The target is a DUF1433 domain-containing protein: MPHAEKKEMVETATRLGQEYIKKHYNADFVVKDYQFIDPYIDSTVYLHGYIKGYEDIDISVAYNYKRKEINDVSGPDWFIDSRKP

The starting binder is a nanobody, numbered sequentially along its chain: QWQLVESGGGLVQAGGSLRLSCTASGFISRILMTGWYRQTAGNEREWVAFIFRDGRTRYADSVEGRFTISRDNAKNTVYLQMNSLKPEDTAVYYCAALRGIPGTSEIEYYWGQGTPVTVSS

Backbone model:
Amino acid sequence: MPHAEKKEMVETATRLGQEYIKKHYNADFVVKDYQFIDPYIDSTVYLHGYIKGYEDIDISVAYNYKRKEINDVSGPDWFIDSRKP
Amino acid sequence: QWQLVESGGGLVQAGGSLRLSCTASGFISRILMTGWYRQTAGNEREWVAFIFRDGRTRYADSVEGRFTISRDNAKNTVYLQMNSLKPEDTAVYYCAALRGIPGTSEIEYYWGQGTPVTVSS
Repeated sequence: MPHAEKKEMVETATRLGQEYIKKHYNADFVVKDYQFIDPYIDSTVYLHGYIKGYEDIDISVAYNYKRKEINDVSGPDWFIDSRKP
Repeated sequence: QWQLVESGGGLVQAGGSLRLSCTASGFISRILMTGWYRQTAGNEREWVAFIFRDGRTRYADSVEGRFTISRDNAKNTVYLQMNSLKPEDTAVYYCAALRGIPGTSEIEYYWGQGTPVTVSS
């Protein structure tokens, strides 16, 4: 994947990931870093970061850039269990 | 150093089954997927099956429907159940894990030593 396409996908993933965390967890997600999965295996970027006010936790958000949807959120049980529809 | 240890390979008749195990030597952060590659003599390694951090699974077309990957997080172990084995499945099977390097956009692979599987006709 060209570098310019990766940058644009990360910007989109960040916006959608932050909207998703706000909607389902009523929280402000701050992205610190990201990694792309090998595209031959899956079309996914993982965003990693924390929640404002809880800077010591590690939250990950998986974004499928072909389907343009958030696949999953991982993190400590107390945060994950707070999920709202 | 964090390591992957495979077991379960061997000789089996066509139509038979084997279960491969891959156990991690402890905890390491940011493992994004774990799974299996295989390699025949004179060829590049090809991916077989992966299970992702979020629990989704993917299979190569040649094994879909016959192989099942699963994970036991309490044991730090990933399994590959191989059913309906064919001679074409003969290969060295390598456990592999993809780690996201914290603070960067880089990834790295960790590899097991390989476990040979021979399927006789």

All structures and all effects of mutations described here are inferred from computer predictions, not measured.

Does P102N, in the binder's CDR3 loop, damage binding to the target? It does; predicted binding suffers against the starting design, which remains the parent. Proline and asparagine alike only graze target Asp33, while binder Arg53 loses its packing against target Tyr46. Proline restricts the backbone, so it may help by holding the loop in shape.

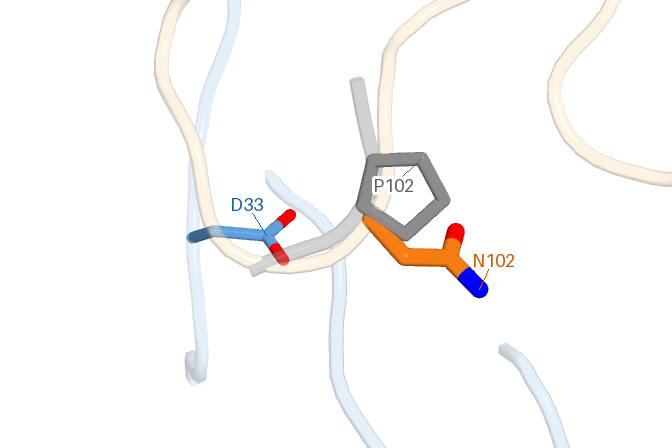
P102N beside target Asp33, with the old side chain in gray, the new one in orange and the target in blue. In every panel, a dashed line is a polar contact in that particular model; the description keeps to bonds found in a majority of the models.

With G100Y in CDR3, is binding tightened or loosened? Loosened, by the look of the prediction. Gly100 hardly reaches target Gln35, whereas tyrosine packs against both Gln35 and His48. However, binder Arg30 loses its own contact with His48 and its salt bridges to target Asp33 and Asp58. The new packing seems a poor exchange, and the loop may also need glycine's flexibility.

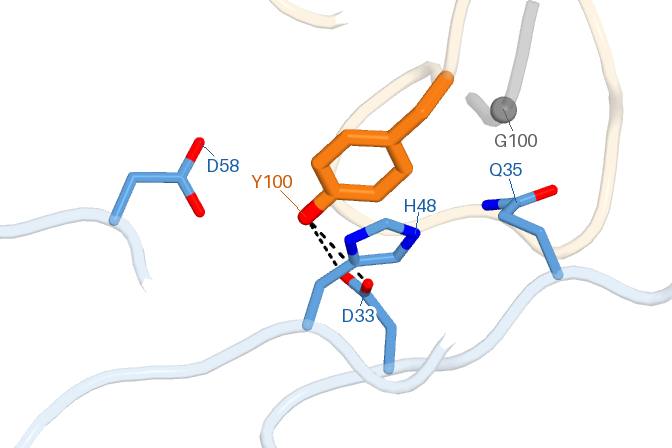
G100Y with target Asp33, Gln35, His48 and Asp58.

Is the CDR2 variant F52H a stronger binder than the parent, or a weaker one? A stronger one, as modelled, and it becomes the parent. Phe52 rests against target Ile41 and Asp42. Histidine hydrogen-bonds to target Asp42 and Tyr46 and packs against both, as well as Thr44. Nearby, binder Arg56 gains a hydrogen bond to target Asn71 and binder Arg58 meets Asp42, although binder Asp54 comes close to the like-charged target Asp72. A side chain smaller than phenylalanine may fit better here; the hydrogen bonds need not be the cause.

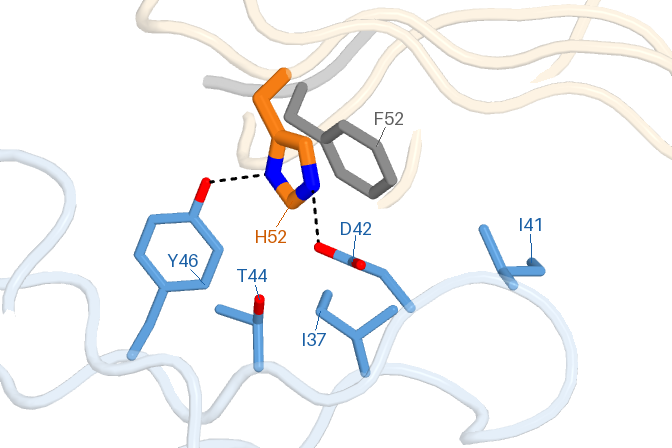
F52H with target Ile37, Ile41, Asp42, Thr44 and Tyr46.

What binding outcome is expected from S105T in CDR3? Likely comparable to the parent, which is kept. Serine and threonine both lie against target Tyr34. Threonine retains a small, hydroxyl-bearing side chain, and its extra methyl group finds no new partner.

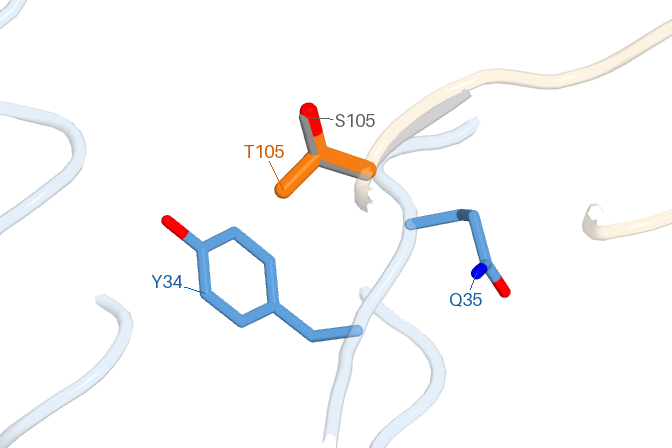
S105T beside target Tyr34 and Gln35.

Does R30S, in CDR1, harm binding? It does; predicted binding suffers badly. Arg30 forms salt bridges with target Asp33 and Asp58 and leans on His48, while serine makes no lasting contact. The bond from binder Arg56 to target Asn71 also disappears. Serine presumably lacks both the reach and the charge this acidic patch calls for.

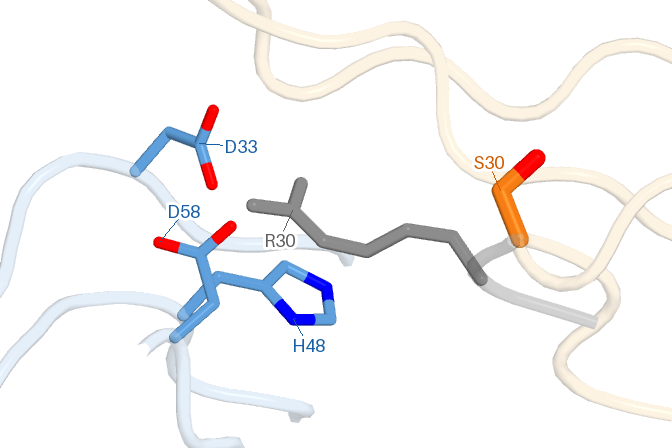
R30S with target Asp33, His48 and Asp58.

Does G100K in CDR3 tighten binding or loosen it? It loosens it greatly, according to the prediction. Glycine just brushes target Gln35, and the lysine variant cannot be placed reliably on the target, so there are no new contacts to interpret. The loop may tolerate a side chain poorly here.

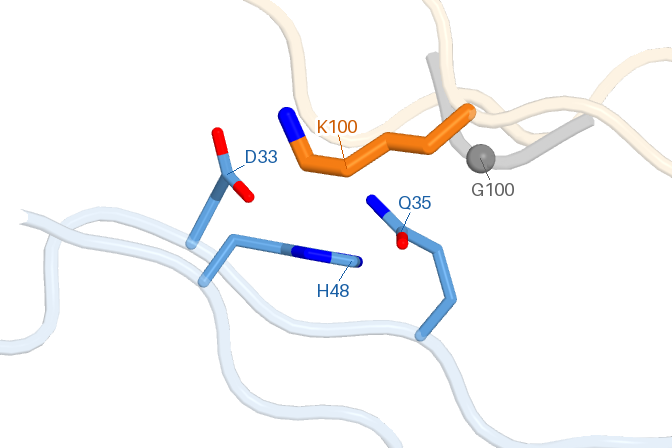
G100K laid onto the parent's pose, with target Asp33, Gln35 and His48.

Which better describes R56S in CDR2: a stronger binder than the parent, or a weaker one? A weaker one, as computed. Arg56 makes a salt bridge to target Asp42 and both hydrogen-bonds to and packs against Asn71. Serine holds neither partner, and binder His52 stops packing against target Tyr46. Binder Asp54 moves clear of target Asp72, but that relief apparently cannot repay the lost contacts.

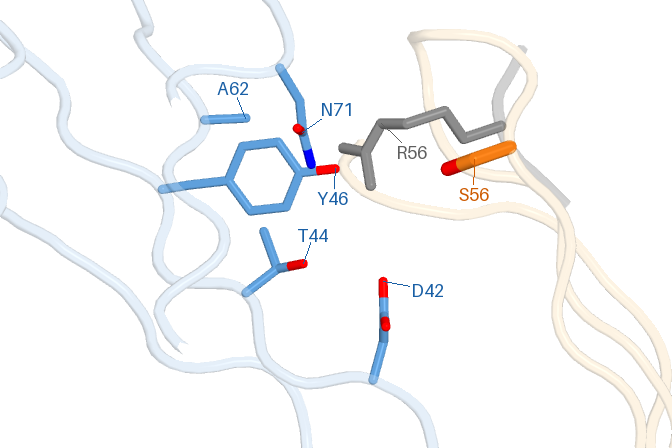
R56S with target Asp42, Thr44, Tyr46, Ala62 and Asn71.

How is L32F in CDR1 expected to bind relative to the parent? Likely much more weakly. Leu32 sits against target Ile37 and Tyr46, and phenylalanine keeps these while adding Gln35 and His48. Yet binder His52 loses target Thr44, and binder Arg56 loses its bond to target Asn71. The larger ring may gain its contacts by unsettling the fit of CDR2.

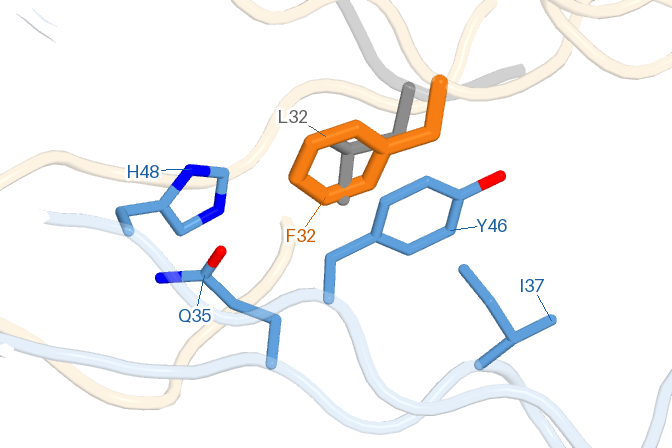
L32F among target Gln35, Ile37, Tyr46 and His48.

Is I107H, in CDR3, damaging to binding? It is; modelled binding falls sharply. Ile107 packs against target Gln35 and Ile37, but the histidine variant has no dependable bound arrangement to compare. A polar ring is plausibly a poor substitute for an aliphatic side chain beside Ile37.

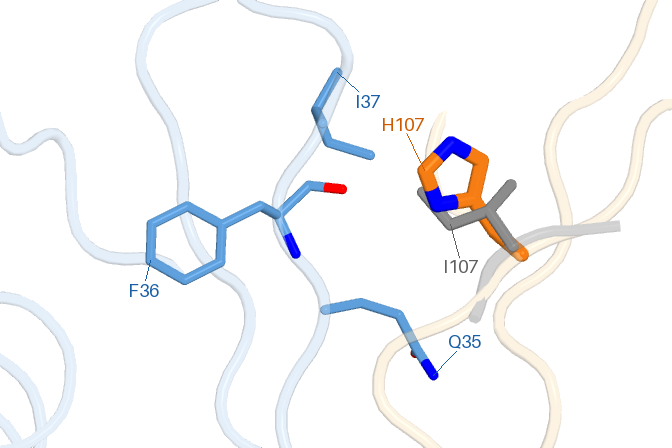
I107H with target Gln35, Phe36 and Ile37.

With G100S in CDR3, is binding tighter or looser? Far looser, the prediction suggests. Where glycine only skims target Gln35, serine packs against Gln35 and His48 and hydrogen-bonds to the latter. Meanwhile, binder Ile101 loses its backbone hydrogen bond to Gln35, and binder Arg56 its bond to target Asn71. Since tyrosine, lysine and even small serine all fare worse, the loop probably depends on a backbone shape that glycine adopts most easily.

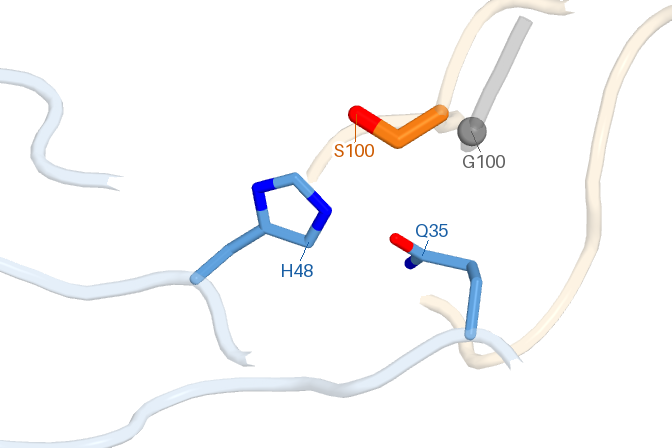
G100S beside target Gln35 and His48.

Does R30Q in CDR1 make a stronger binder than the parent, or a weaker one? A much weaker one is predicted. Glutamine keeps the packing against target His48 and adds a hydrogen bond to it, but the salt bridges to target Asp33 and Asp58 are gone, as is the bond from binder Arg56 to target Asn71. With both a short and a long neutral replacement faring badly, positive charge looks like the important property.

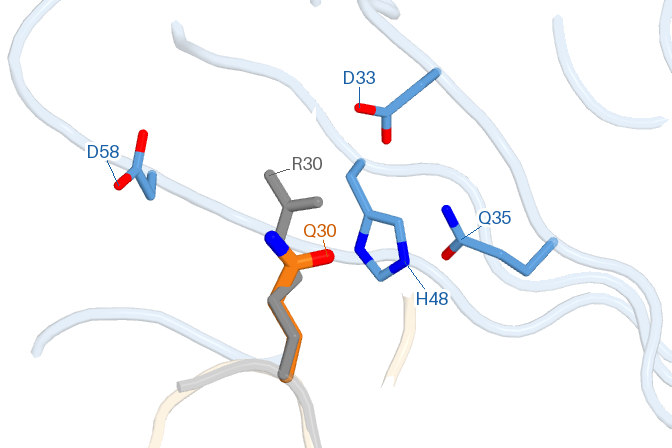
R30Q with target Asp33, Gln35, His48 and Asp58.

What is the expected effect of S105L in CDR3? Binding is likely to be severely impaired. Leucine lies against target Tyr34 just as serine does, and binder Arg56 loses its hydrogen bond to target Asn71. These contacts do little to explain so large a drop. Given that threonine is tolerated, the position may prefer something small and polar.

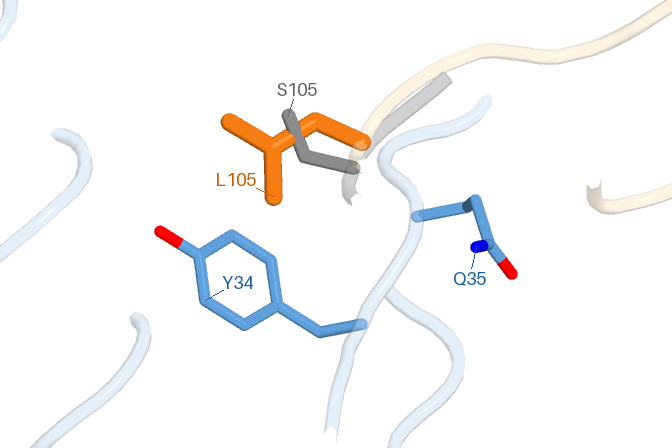
S105L beside target Tyr34 and Gln35.

Does L32V, in CDR1, hurt binding? It does, and the computed loss is large. Leu32 touches target Ile37 and Tyr46, whereas the valine variant's placement is too uncertain to assign contacts. Valine may be too short where phenylalanine is too bulky, suggesting that shape matters here along with hydrophobicity.

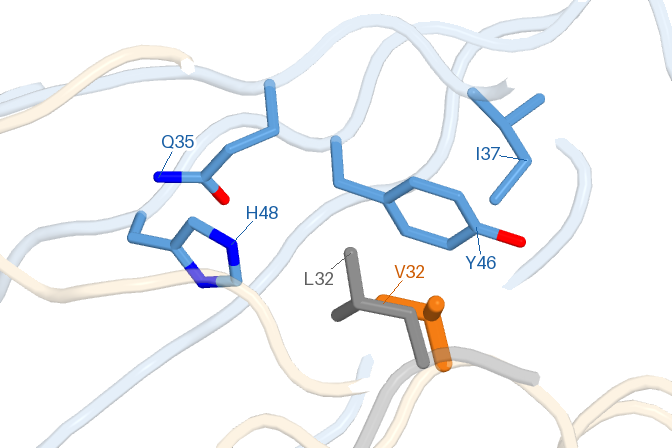
L32V with target Gln35, Ile37, Tyr46 and His48.

With H52L in CDR2, is binding tightened or loosened? Tightened, going by the prediction, and this variant becomes the parent. Leucine gives up histidine's hydrogen bonds to target Asp42 and Tyr46 and packs only against Asp42. Binder Arg53 trades its hydrogen bond to target Ser74 for bonds to the side chain and backbone of target Ser60. Binder Arg56 leaves target Asn71 and nears the like-charged target Arg67. Histidine's polar bonds thus appear dispensable. Both replacements for phenylalanine may help by being more compact and letting neighbouring residues settle.

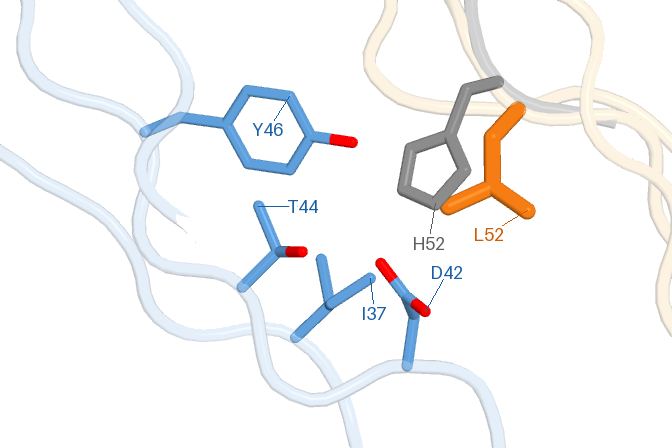
H52L with target Ile37, Asp42, Thr44 and Tyr46.

Is the CDR1 variant M33W a stronger or a weaker binder than this parent? Far weaker, as modelled. Met33 rests on target Ile37 and Ile41, and no trustworthy complex emerges with tryptophan. Although the patch is hydrophobic, it may have no room for such a large, rigid side chain.

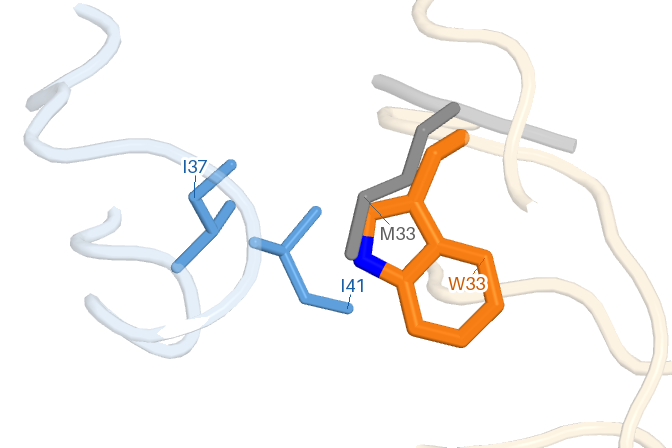
M33W beside target Ile37 and Ile41.

How is T104S in CDR3 expected to compare with the parent? Binding is likely about the same, so threonine stays. Both residues hydrogen-bond to target Gln35 through their backbone, which probably explains why removing a side-chain methyl group matters so little.

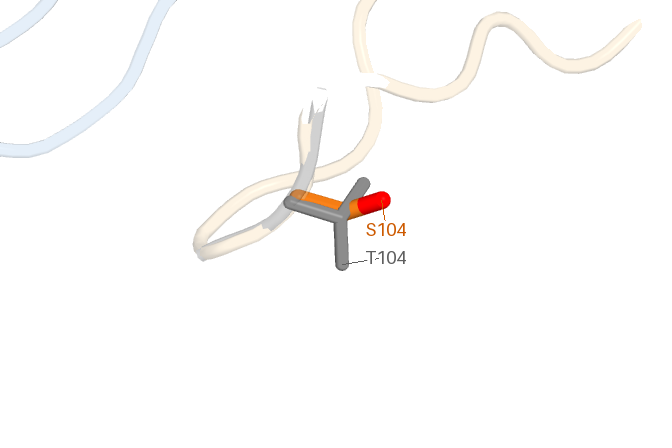
T104S, with no target residue near enough to be drawn.

Does M33A, in CDR1, damage binding? It doesn't; predicted binding improves, and the mutation is kept. Methionine packs against target Ile37 and Ile41, which alanine scarcely reaches. Elsewhere, binder Tyr37 in the framework gains a hydrogen bond to target Tyr40, binder Leu98 meets target Ile37, and binder Tyr109 hydrogen-bonds to target Asp38. Binder Leu32 and Trp47 lose their packing against target Ile37 and Ile41 respectively, while binder Asp54 is no longer in close charge conflict with target Asp72. Removing bulk may let the surrounding surface close in, which also fits the poor result with tryptophan.

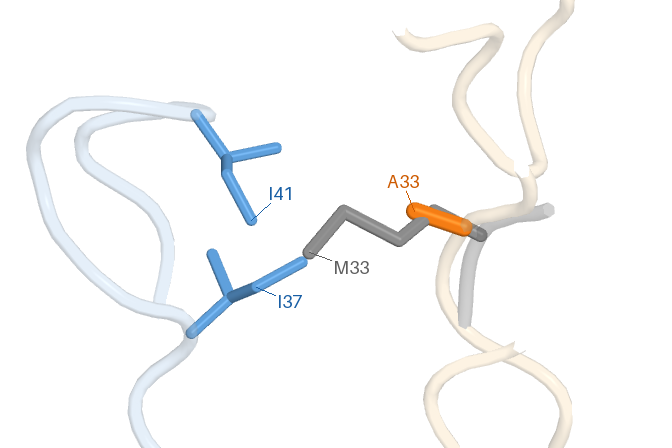
M33A beside target Ile37 and Ile41.

The best design overall carries M33A and F52L, the latter reached by way of histidine. Its interface is modelled with confidence, and it is predicted to bind far better than the starting nanobody: QWQLVESGGGLVQAGGSLRLSCTASGFISRILATGWYRQTAGNEREWVAFILRDGRTRYADSVEGRFTISRDNAKNTVYLQMNSLKPEDTAVYYCAALRGIPGTSEIEYYWGQGTPVTVSS

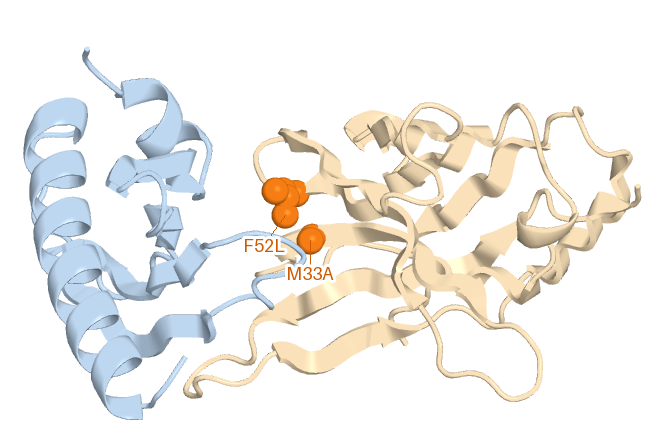
The whole final complex, with the target in pale blue, the binder in pale orange and the side chains that differ from the start as orange spheres.

The predictions favor a binder that meets this target's acidic residues with arginine: Arg30 for target Asp33 and Asp58, and Arg56 for target Asp42. Along the target's Gln35, Ile37 and Tyr46, they favor medium-sized aliphatic side chains, namely binder Leu32 and Ile107. In CDR3, the backbone of binder residues 101, 103 and 104 hydrogen-bonds to target Asp33 and Gln35. That loop does best with glycine at 100 and proline at 102, and accepts serine or threonine at 104 and 105.

Less bulk is favored at binder positions 33 and 52, where alanine and leucine do best among the residues tried. With these in place, binder Tyr37, Leu98 and Tyr109 engage the target loop bearing Ile37, Asp38 and Tyr40, and binder Arg53 reaches target Ser60 and Asp72. The predictions argue against neutral replacements at binder positions 30 and 56, aromatic bulk at 32 or 33, valine at 32, leucine at 105 and histidine at 107. They also caution against judging a mutation by its own new contacts, since these can come at the expense of others across the interface.